User: The target is ribonuclease P/MRP protein subunit POP5 from Batrachochytrium dendrobatidis.

Target sequence: MVRFKNRYLLCEIIFENGKISESLNLYQILNAIKESLSTNFGVFGLGVLAISLQVKYFNPFTGLAIVRVNRDYMRLVWACVSLITAINKRICMVKVVHVGGTIKLVQSQAIKYNQTIISKLRSDLVLSGN

Starting minibinder: EEYEYMSKKEFEDMMNELAEELKDAFEKLIKKVKSSEEKKLLRAMERNQISMFRRWRQKNPNSSSSEKRIVVKIWKRPIAELKRLAKQ

A model of the two together, with the target as the first chain:
């Protein structure tokens, strides 16, 4: 059976002020990526690249998202994602942290990366307990 | 320690240098792709990014020093990511 070959991009969304919007959802992430594809590639972006594009996961507390893309267009989508400067009118950056061939592999990487984010937040806090 | 003063000329010079770095990153990425159609799309993406900077300047002629520094920072980030992608 012939199937699409996909890649999964683990993306970290970092807002300028460090605060993640409570109202931000995966559809807004998807729309931001589609807007970047349309801006940069026009009809090709929407008609070809966006068809296989999915946001499979988004955690608004860590800013981690998993984006499914067609393997053949991964570099174009990666470039578009990296060029995002705002989502829902809020200034941000999007960093591709890992790439994997299966969602299971990238979910495992997301868990590990969550732990580093949480550890960094804990080290930035001053314990007030004596 | 909010921000260091940045003149309009300093901002323009920094943004021009970033545009050159962006062009270099795109050229490296374009050399790695095989398809002439993909190359054309990447060149269009490069032009679009430079155009977005120009539009921002036209709409924000009296931006503050902190706004100027934020815009420089925002544009630096994509360049770093494109360089990383070009190494793949």
């Amino acid at each position: 059976m012939v199937r699409f070959k996909n890649r999964y991009l683990l993306c970290e969304i970092i807002f300028e002020n460090g605060k993640i919007s409570e109202s931000l959802n995966l559809y807004q992430i998807l729309n931001a990526i589609k807007e970047s594809l349309s801006t940069n590639f026009g009809v090709f972006g929407l008609g070809v690249l966006a068809i296989s594009l999915q946001v499979k996961y988004f955690n608004p507390f860590t800013g981690l998202a998993i984006v499914r893309v067609n393997r053949d267009y991964m570099r174009l989508v990666w470039a578009c994602v990296s060029l995002i400067t705002a989502i829902n009118k809020r200034i941000c950056m999007v960093k591709v942290v890992h790439v994997g061939g299966t969602i299971k592999l990238v979910q495992s990487q997301a868990i590990k990366y969550n732990q580093t984010i949480i550890s960094k937040l804990r080290s930035d806090l001053v314990l007030s307990g004596n | 320690e909010e921000y260091e003063y940045m003149s309009k000329k300093e901002f323009e010079d920094m943004m021009n240098e970033l545009a050159e770095e962006l062009k270099d990153a795109f050229e490296k990425l374009i050399k790695k792709v095989k398809s002439s159609e993909e190359k054309k799309l990447l060149r269009a993406m490069e032009r679009n990014q430079i155009s977005m900077f120009r539009r921002w300047r036209q709409k924000n002629p009296n931006s503050s020093s902190s706004e100027k520094r934020i815009v420089v920072k925002i544009w630096k980030r994509p360049i770093a990511e494109l360089k990383r992608l070009a190494k793949q």

Model: All structures and binding effects here are computed estimates that only experiments could confirm.

User: The first round is F26H+N48I. Binder Phe26 grazes target Leu83, while Asn48 rests on target Thr39 and hydrogen-bonds to Asn40. What is the net effect on binding?

Model: A large predicted loss, with no reliable binding pose, so the starting design remains the parent sequence. Isoleucine cannot make the side-chain hydrogen bond, which may matter, though either change could be responsible.

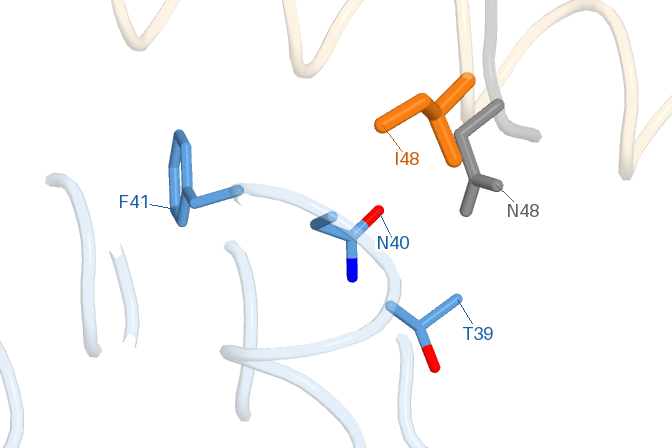
N48I near target Thr39, Asn40 and Phe41, with the old side chain gray, the new orange and the target blue. Here and below, any dashes link polar atoms that lie close in one sampled model; the text counts only contacts that most of the models share.

User: Tell me plainly whether E38D helps or harms. Binder Glu38 only brushes target Asp72 and Leu76.

Model: It harms predicted binding badly, leaving no credible pose. Such light contacts don't explain this, although aspartate's poorer fit in helices might contribute.

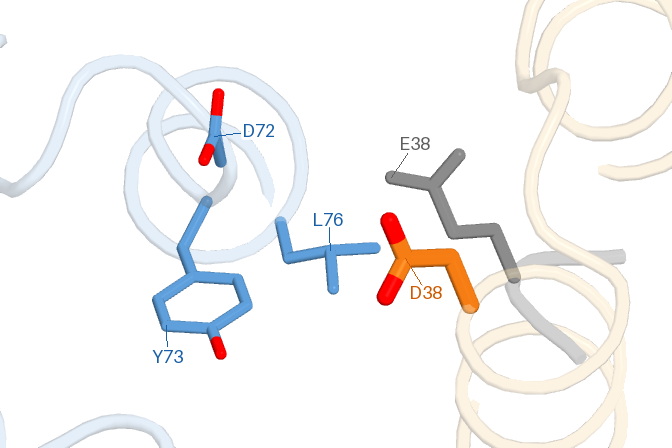
E38D beside target Asp72, Tyr73 and Leu76.

User: Does M45Y+R77I bind better or worse? Binder Met45 nestles among target Asn40, Phe41, Ala79, Cys80 and Leu83, and Arg77 lies against Met93.

Model: Far worse in the prediction, and the complex is uncertain. A rigid tyrosine may be too bulky for that enclosed spot, but the change at 77 could also contribute.

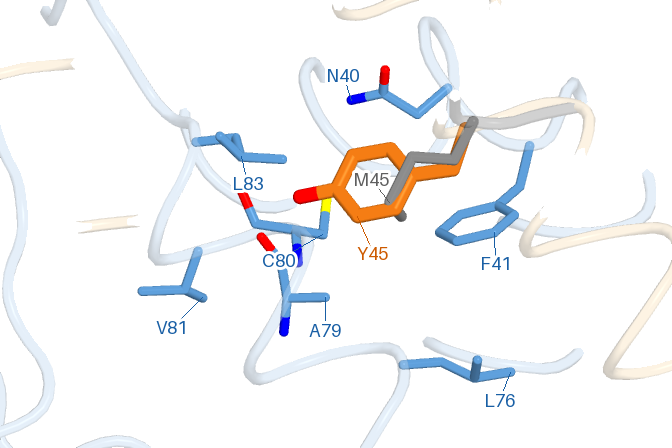
M45Y among target Asn40, Phe41, Ala79, Cys80 and Leu83.

User: Should E38Q+R77Y+P78Y be considered a gain-of-binding variant? Binder Glu38 skims target Asp72 and Leu76, Arg77 meets Met93, and Pro78 meets Leu83.

Model: No, predicted binding drops sharply and no dependable pose emerges. Adjacent tyrosines may crowd the binder's third helix against the target.

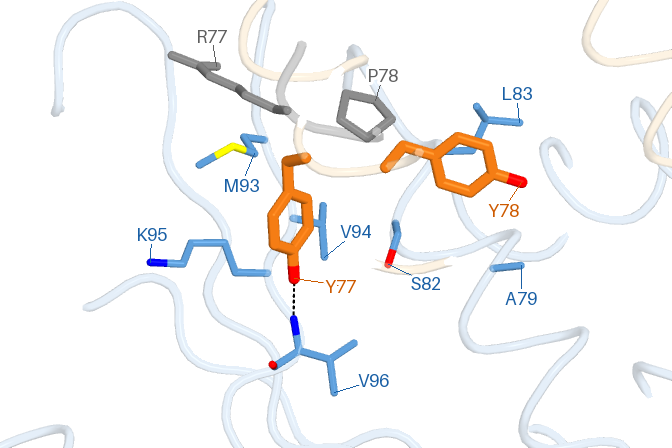
R77Y and P78Y facing target Ser82, Leu83, Met93 and Lys95.

User: Does L29A+R84Y improve affinity? Binder Leu29 grazes target Arg75, and Arg84 hydrogen-bonds to the Val96 backbone.

Model: No, expected affinity falls steeply, without a convincing pose. Tyrosine may be unable to reproduce arginine's backbone bond, and alanine could loosen the binder's own packing.

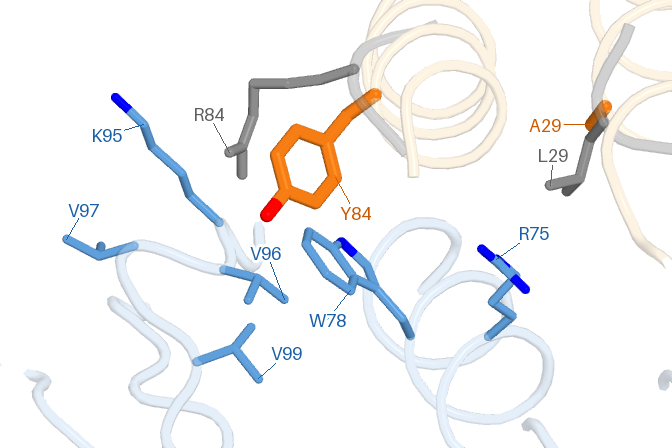
R84Y and L29A near target Arg75, Trp78 and Val96, with the designs superimposed.

User: Does L42R lose or gain affinity? Binder Leu42, in the second helix, sits against target Leu76.

Model: It loses heavily in the model, which cannot place the binder reliably. The likely cause is a charge pushed into a hydrophobic patch, where it is costly to strip of water.

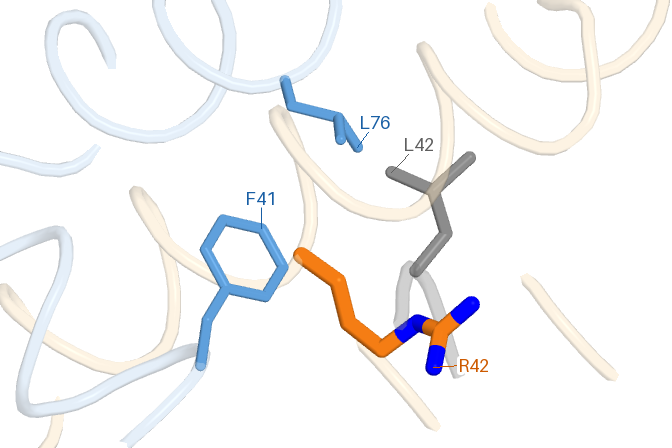
L42R by target Phe41 and Leu76, with the designs superimposed.

User: What is the net effect of L41V+Q49M+E81Y? Binder Leu41 contacts target Phe41, Phe44 and Leu76. Gln49 hydrogen-bonds to Asn40 and touches Leu83, while Glu81 lies against Ser82 and Lys95.

Model: A large predicted loss, with the pose unresolved. Shortening Leu41, removing Gln49's amide and putting a ring at 81 are all plausible causes.

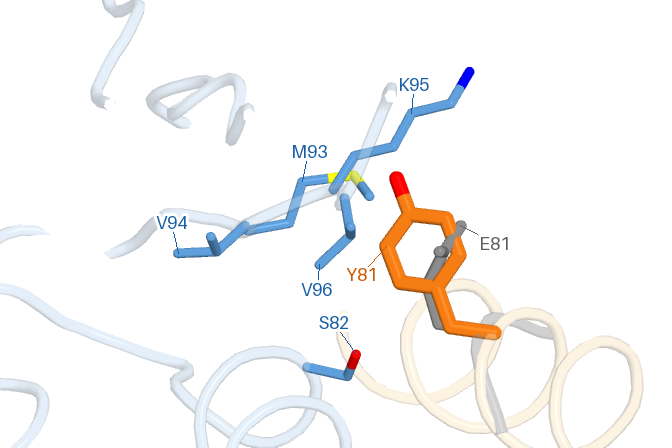
E81Y near target Ser82, Lys95 and Val96, with the designs superimposed.

User: Does R84M+L85W help or harm? Binder Arg84 bonds to the target's Val96 backbone, and Leu85 fits against Arg75, Trp78 and Ala79.

Model: It harms modelled binding severely, and no trustworthy pose remains. Methionine cannot donate that hydrogen bond, and tryptophan may overfill leucine's space.

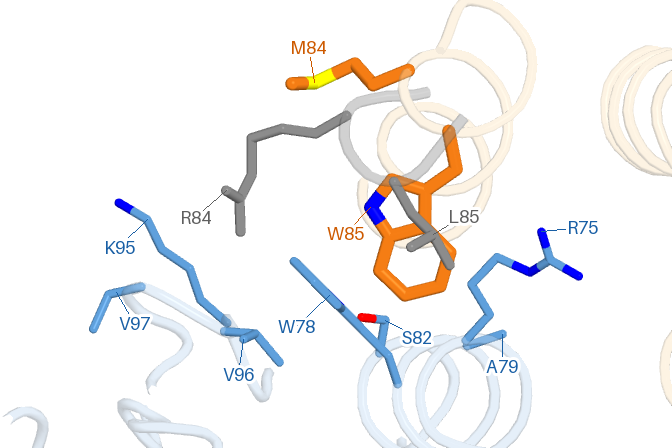
L85W and R84M beside target Arg75, Trp78, Ala79 and Val96.

User: Is binding better or worse with L29Q+E81D? Binder Leu29 lightly touches target Arg75, and Glu81 reaches Ser82 and Lys95.

Model: Much worse, by prediction, with no settled pose. Aspartate may fall short of the target, or glutamine may disturb the binder's first helix. The parent sequence is still the starting design.

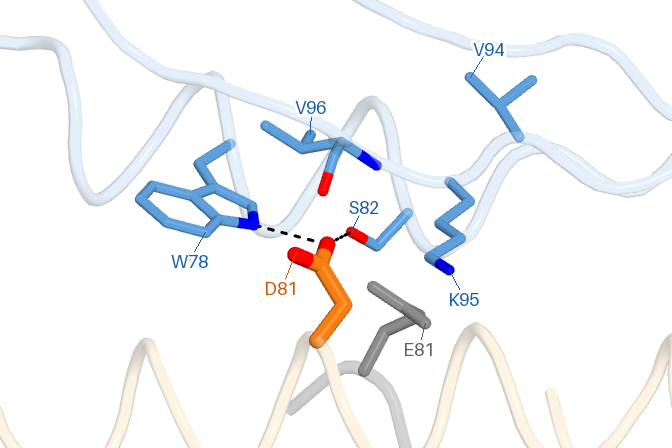
E81D near target Trp78, Ser82, Lys95 and Val96.

User: Is E81Q+L85I a gain-of-binding variant? Binder Glu81 contacts target Ser82 and Lys95, and Leu85 contacts Arg75, Trp78 and Ala79.

Model: Yes, it gains predicted binding and becomes the parent sequence. Gln81 keeps its neighbors and adds hydrogen bonds to target Trp78 and the Val96 backbone, while Ile85 keeps leucine's contacts. Binder Arg84 now leans on Trp78, and the Gln88 backbone bonds to Arg75. An amide that both donates and accepts hydrogen bonds probably suits this site, though neither change is tested alone.

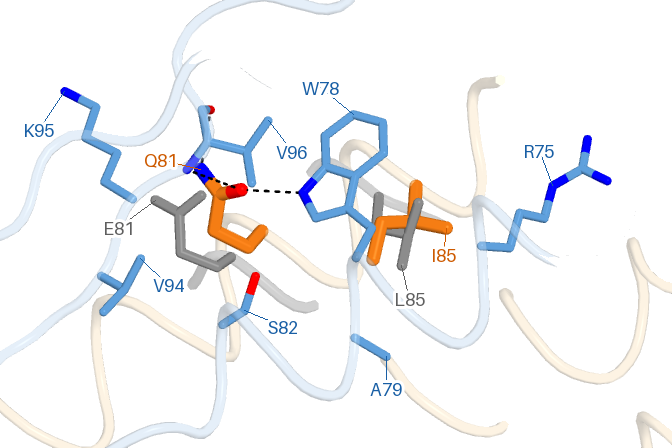
E81Q and L85I against target Arg75, Trp78, Ala79, Ser82 and Val96.

User: Does I70F raise affinity? Binder Ile70, in the third helix, touches target Glu16.

Model: No, predicted affinity is about the same, so the parent sequence stays. Phe70 keeps Glu16 and reaches target Ile91, but binder Ile74 loses Ile91, apparently trading one contact for another.

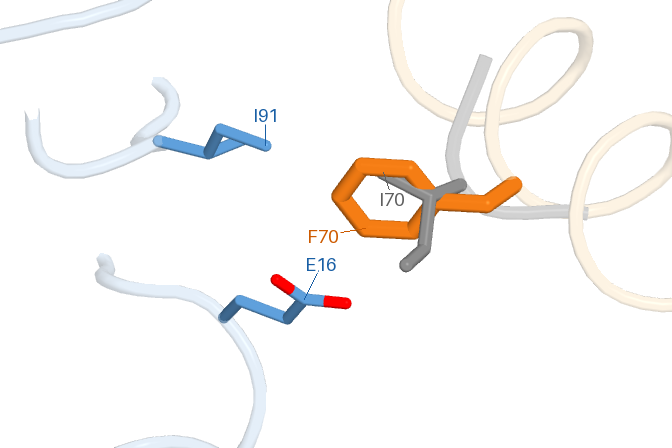
I70F beside target Glu16 and Ile91.

User: Does V33F lose or gain affinity? Binder Val33, in a loop, just grazes target Arg75.

Model: It gains predicted affinity and is carried forward. Phe33 lies against target Arg75 and Leu76, and Arg75 now bonds to the backbone of binder Lys32 instead of Gln88. The ring probably covers surface that valine cannot reach.

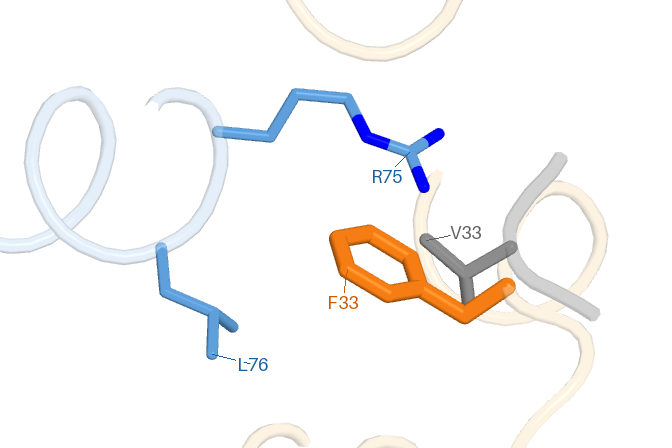
V33F next to target Arg75 and Leu76.

User: What is the net effect of A44R+Q49N+E67R? Binder Ala44 and Glu67 have no lasting target contacts, and Gln49 touches target Leu83.

Model: A large computed loss, so the parent sequence stands. The binder shifts to another pose, with Arg44 on target Leu121 and Asp124, Asn49 on Ile14 and Gly18, and Arg67 on Leu83. These contacts don't reveal which change displaces it.

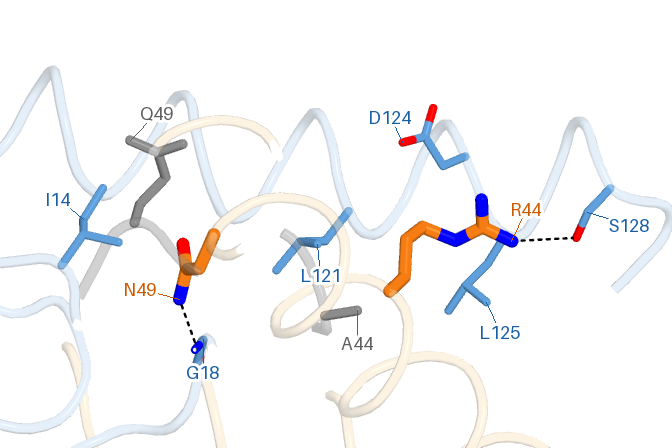
Q49N and A44R with target Ile14, Gly18, Leu121 and Asp124, with the designs superimposed.

User: Does M45A+S66R help or harm? Binder Met45 contacts target Asn40, Phe41, Ala79, Cys80 and Leu83, while Ser66 has no regular partner.

Model: It helps predicted binding, and both changes join the parent sequence. Ala45 retains only Asn40 and Phe41 but adds a backbone-to-backbone hydrogen bond with Asn40. Binder Leu42 reaches target Phe41, and Arg66 forms a salt bridge with target Glu16. Alanine may let the helix settle closer, though the charge pairing could equally explain the gain.

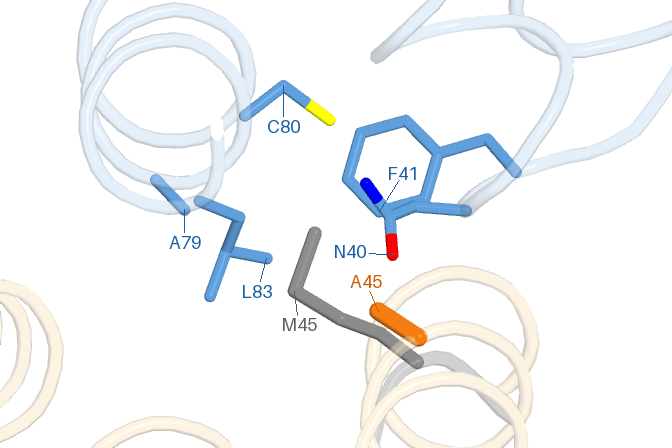
M45A among target Asn40, Phe41, Ala79, Cys80 and Leu83.

User: Is F33Y+L41I+Q49I better or worse? Binder Phe33 covers target Arg75 and Leu76, Leu41 meets Phe41, and Gln49 bonds to Asn40 and touches Leu83.

Model: Far worse in the model, with no clear pose, so it is dropped. Ile49 cannot keep the side-chain hydrogen bond, and the added hydroxyl at 33 or altered branching at 41 may fit poorly.

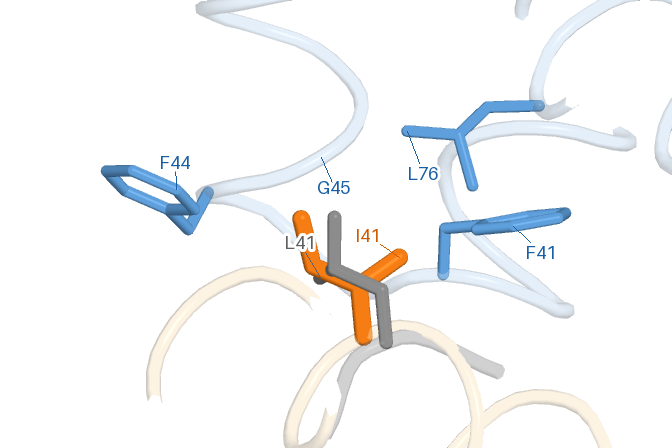
L41I near target Phe41, Phe44, Gly45 and Leu76.

User: Is E67R+I70F+P78A a gain-of-binding variant? Binder Glu67 has no persistent contact, Ile70 touches target Glu16, and Pro78 touches Leu83.

Model: Yes, it gains predicted binding and becomes the parent sequence. Arg67 forms a salt bridge with target Glu16 and touches Ile91. Phe70 now spreads across Ile14, Phe15, Glu16, Ile91, Cys92 and Met93, while Ala78 only skims Ser82 and Leu83. Binder Ile74 gains Cys92, and Glu38 leaves Leu76. Since I70F alone is neutral in round eleven, the ring seems to need its new context, perhaps a more regular helix without proline.

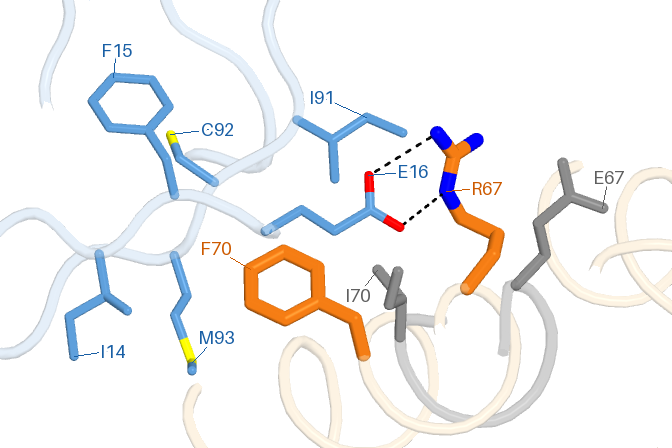
I70F and E67R against target Ile14, Phe15, Glu16, Ile91, Cys92 and Met93.

User: Which design is best overall?

Model: This last one, which has a confidently modelled interface and is predicted to bind far better than the start. It carries V33F+M45A+S66R+E67R+I70F+P78A+E81Q+L85I.

Final sequence: EEYEYMSKKEFEDMMNELAEELKDAFEKLIKKFKSSEEKKLLRAAERNQISMFRRWRQKNPNSSSRRKRFVVKIWKRAIAQLKRIAKQ

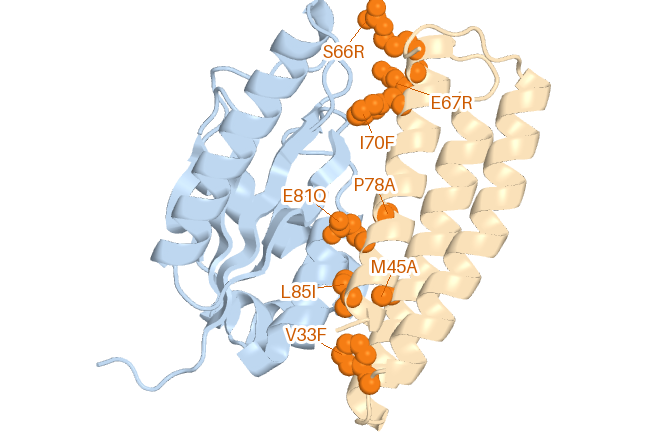
The final complex, with the target pale blue, the binder pale orange and side chains that differ from the start as orange spheres.

User: What does this target want from a binder?

Model: The predictions favor hydrophobic cover around target Phe41, Arg75 and Leu76, from binder Phe33, Leu41 and Leu42. Near target Asn40, they favor a small residue at 45 and hydrogen-bonding amides at 48 and 49.

Along the binder's third helix, they favor arginine near target Glu16, and Phe70 by Ile91 and Met93 when accompanied by Arg67 and Ala78. Gln81 and Arg84 supply hydrogen bonds to the target's Val96 backbone, with a medium-sized aliphatic residue at 85 against Trp78 and Ala79.

The clearest things to avoid are arginine at 42 and aspartate at 38, each damaging alone in the predictions. Large aromatics at 45, 78, 81, 84 or 85 and nonpolar replacements at 48 or 49 also look unfavorable, but that evidence comes only from combined changes.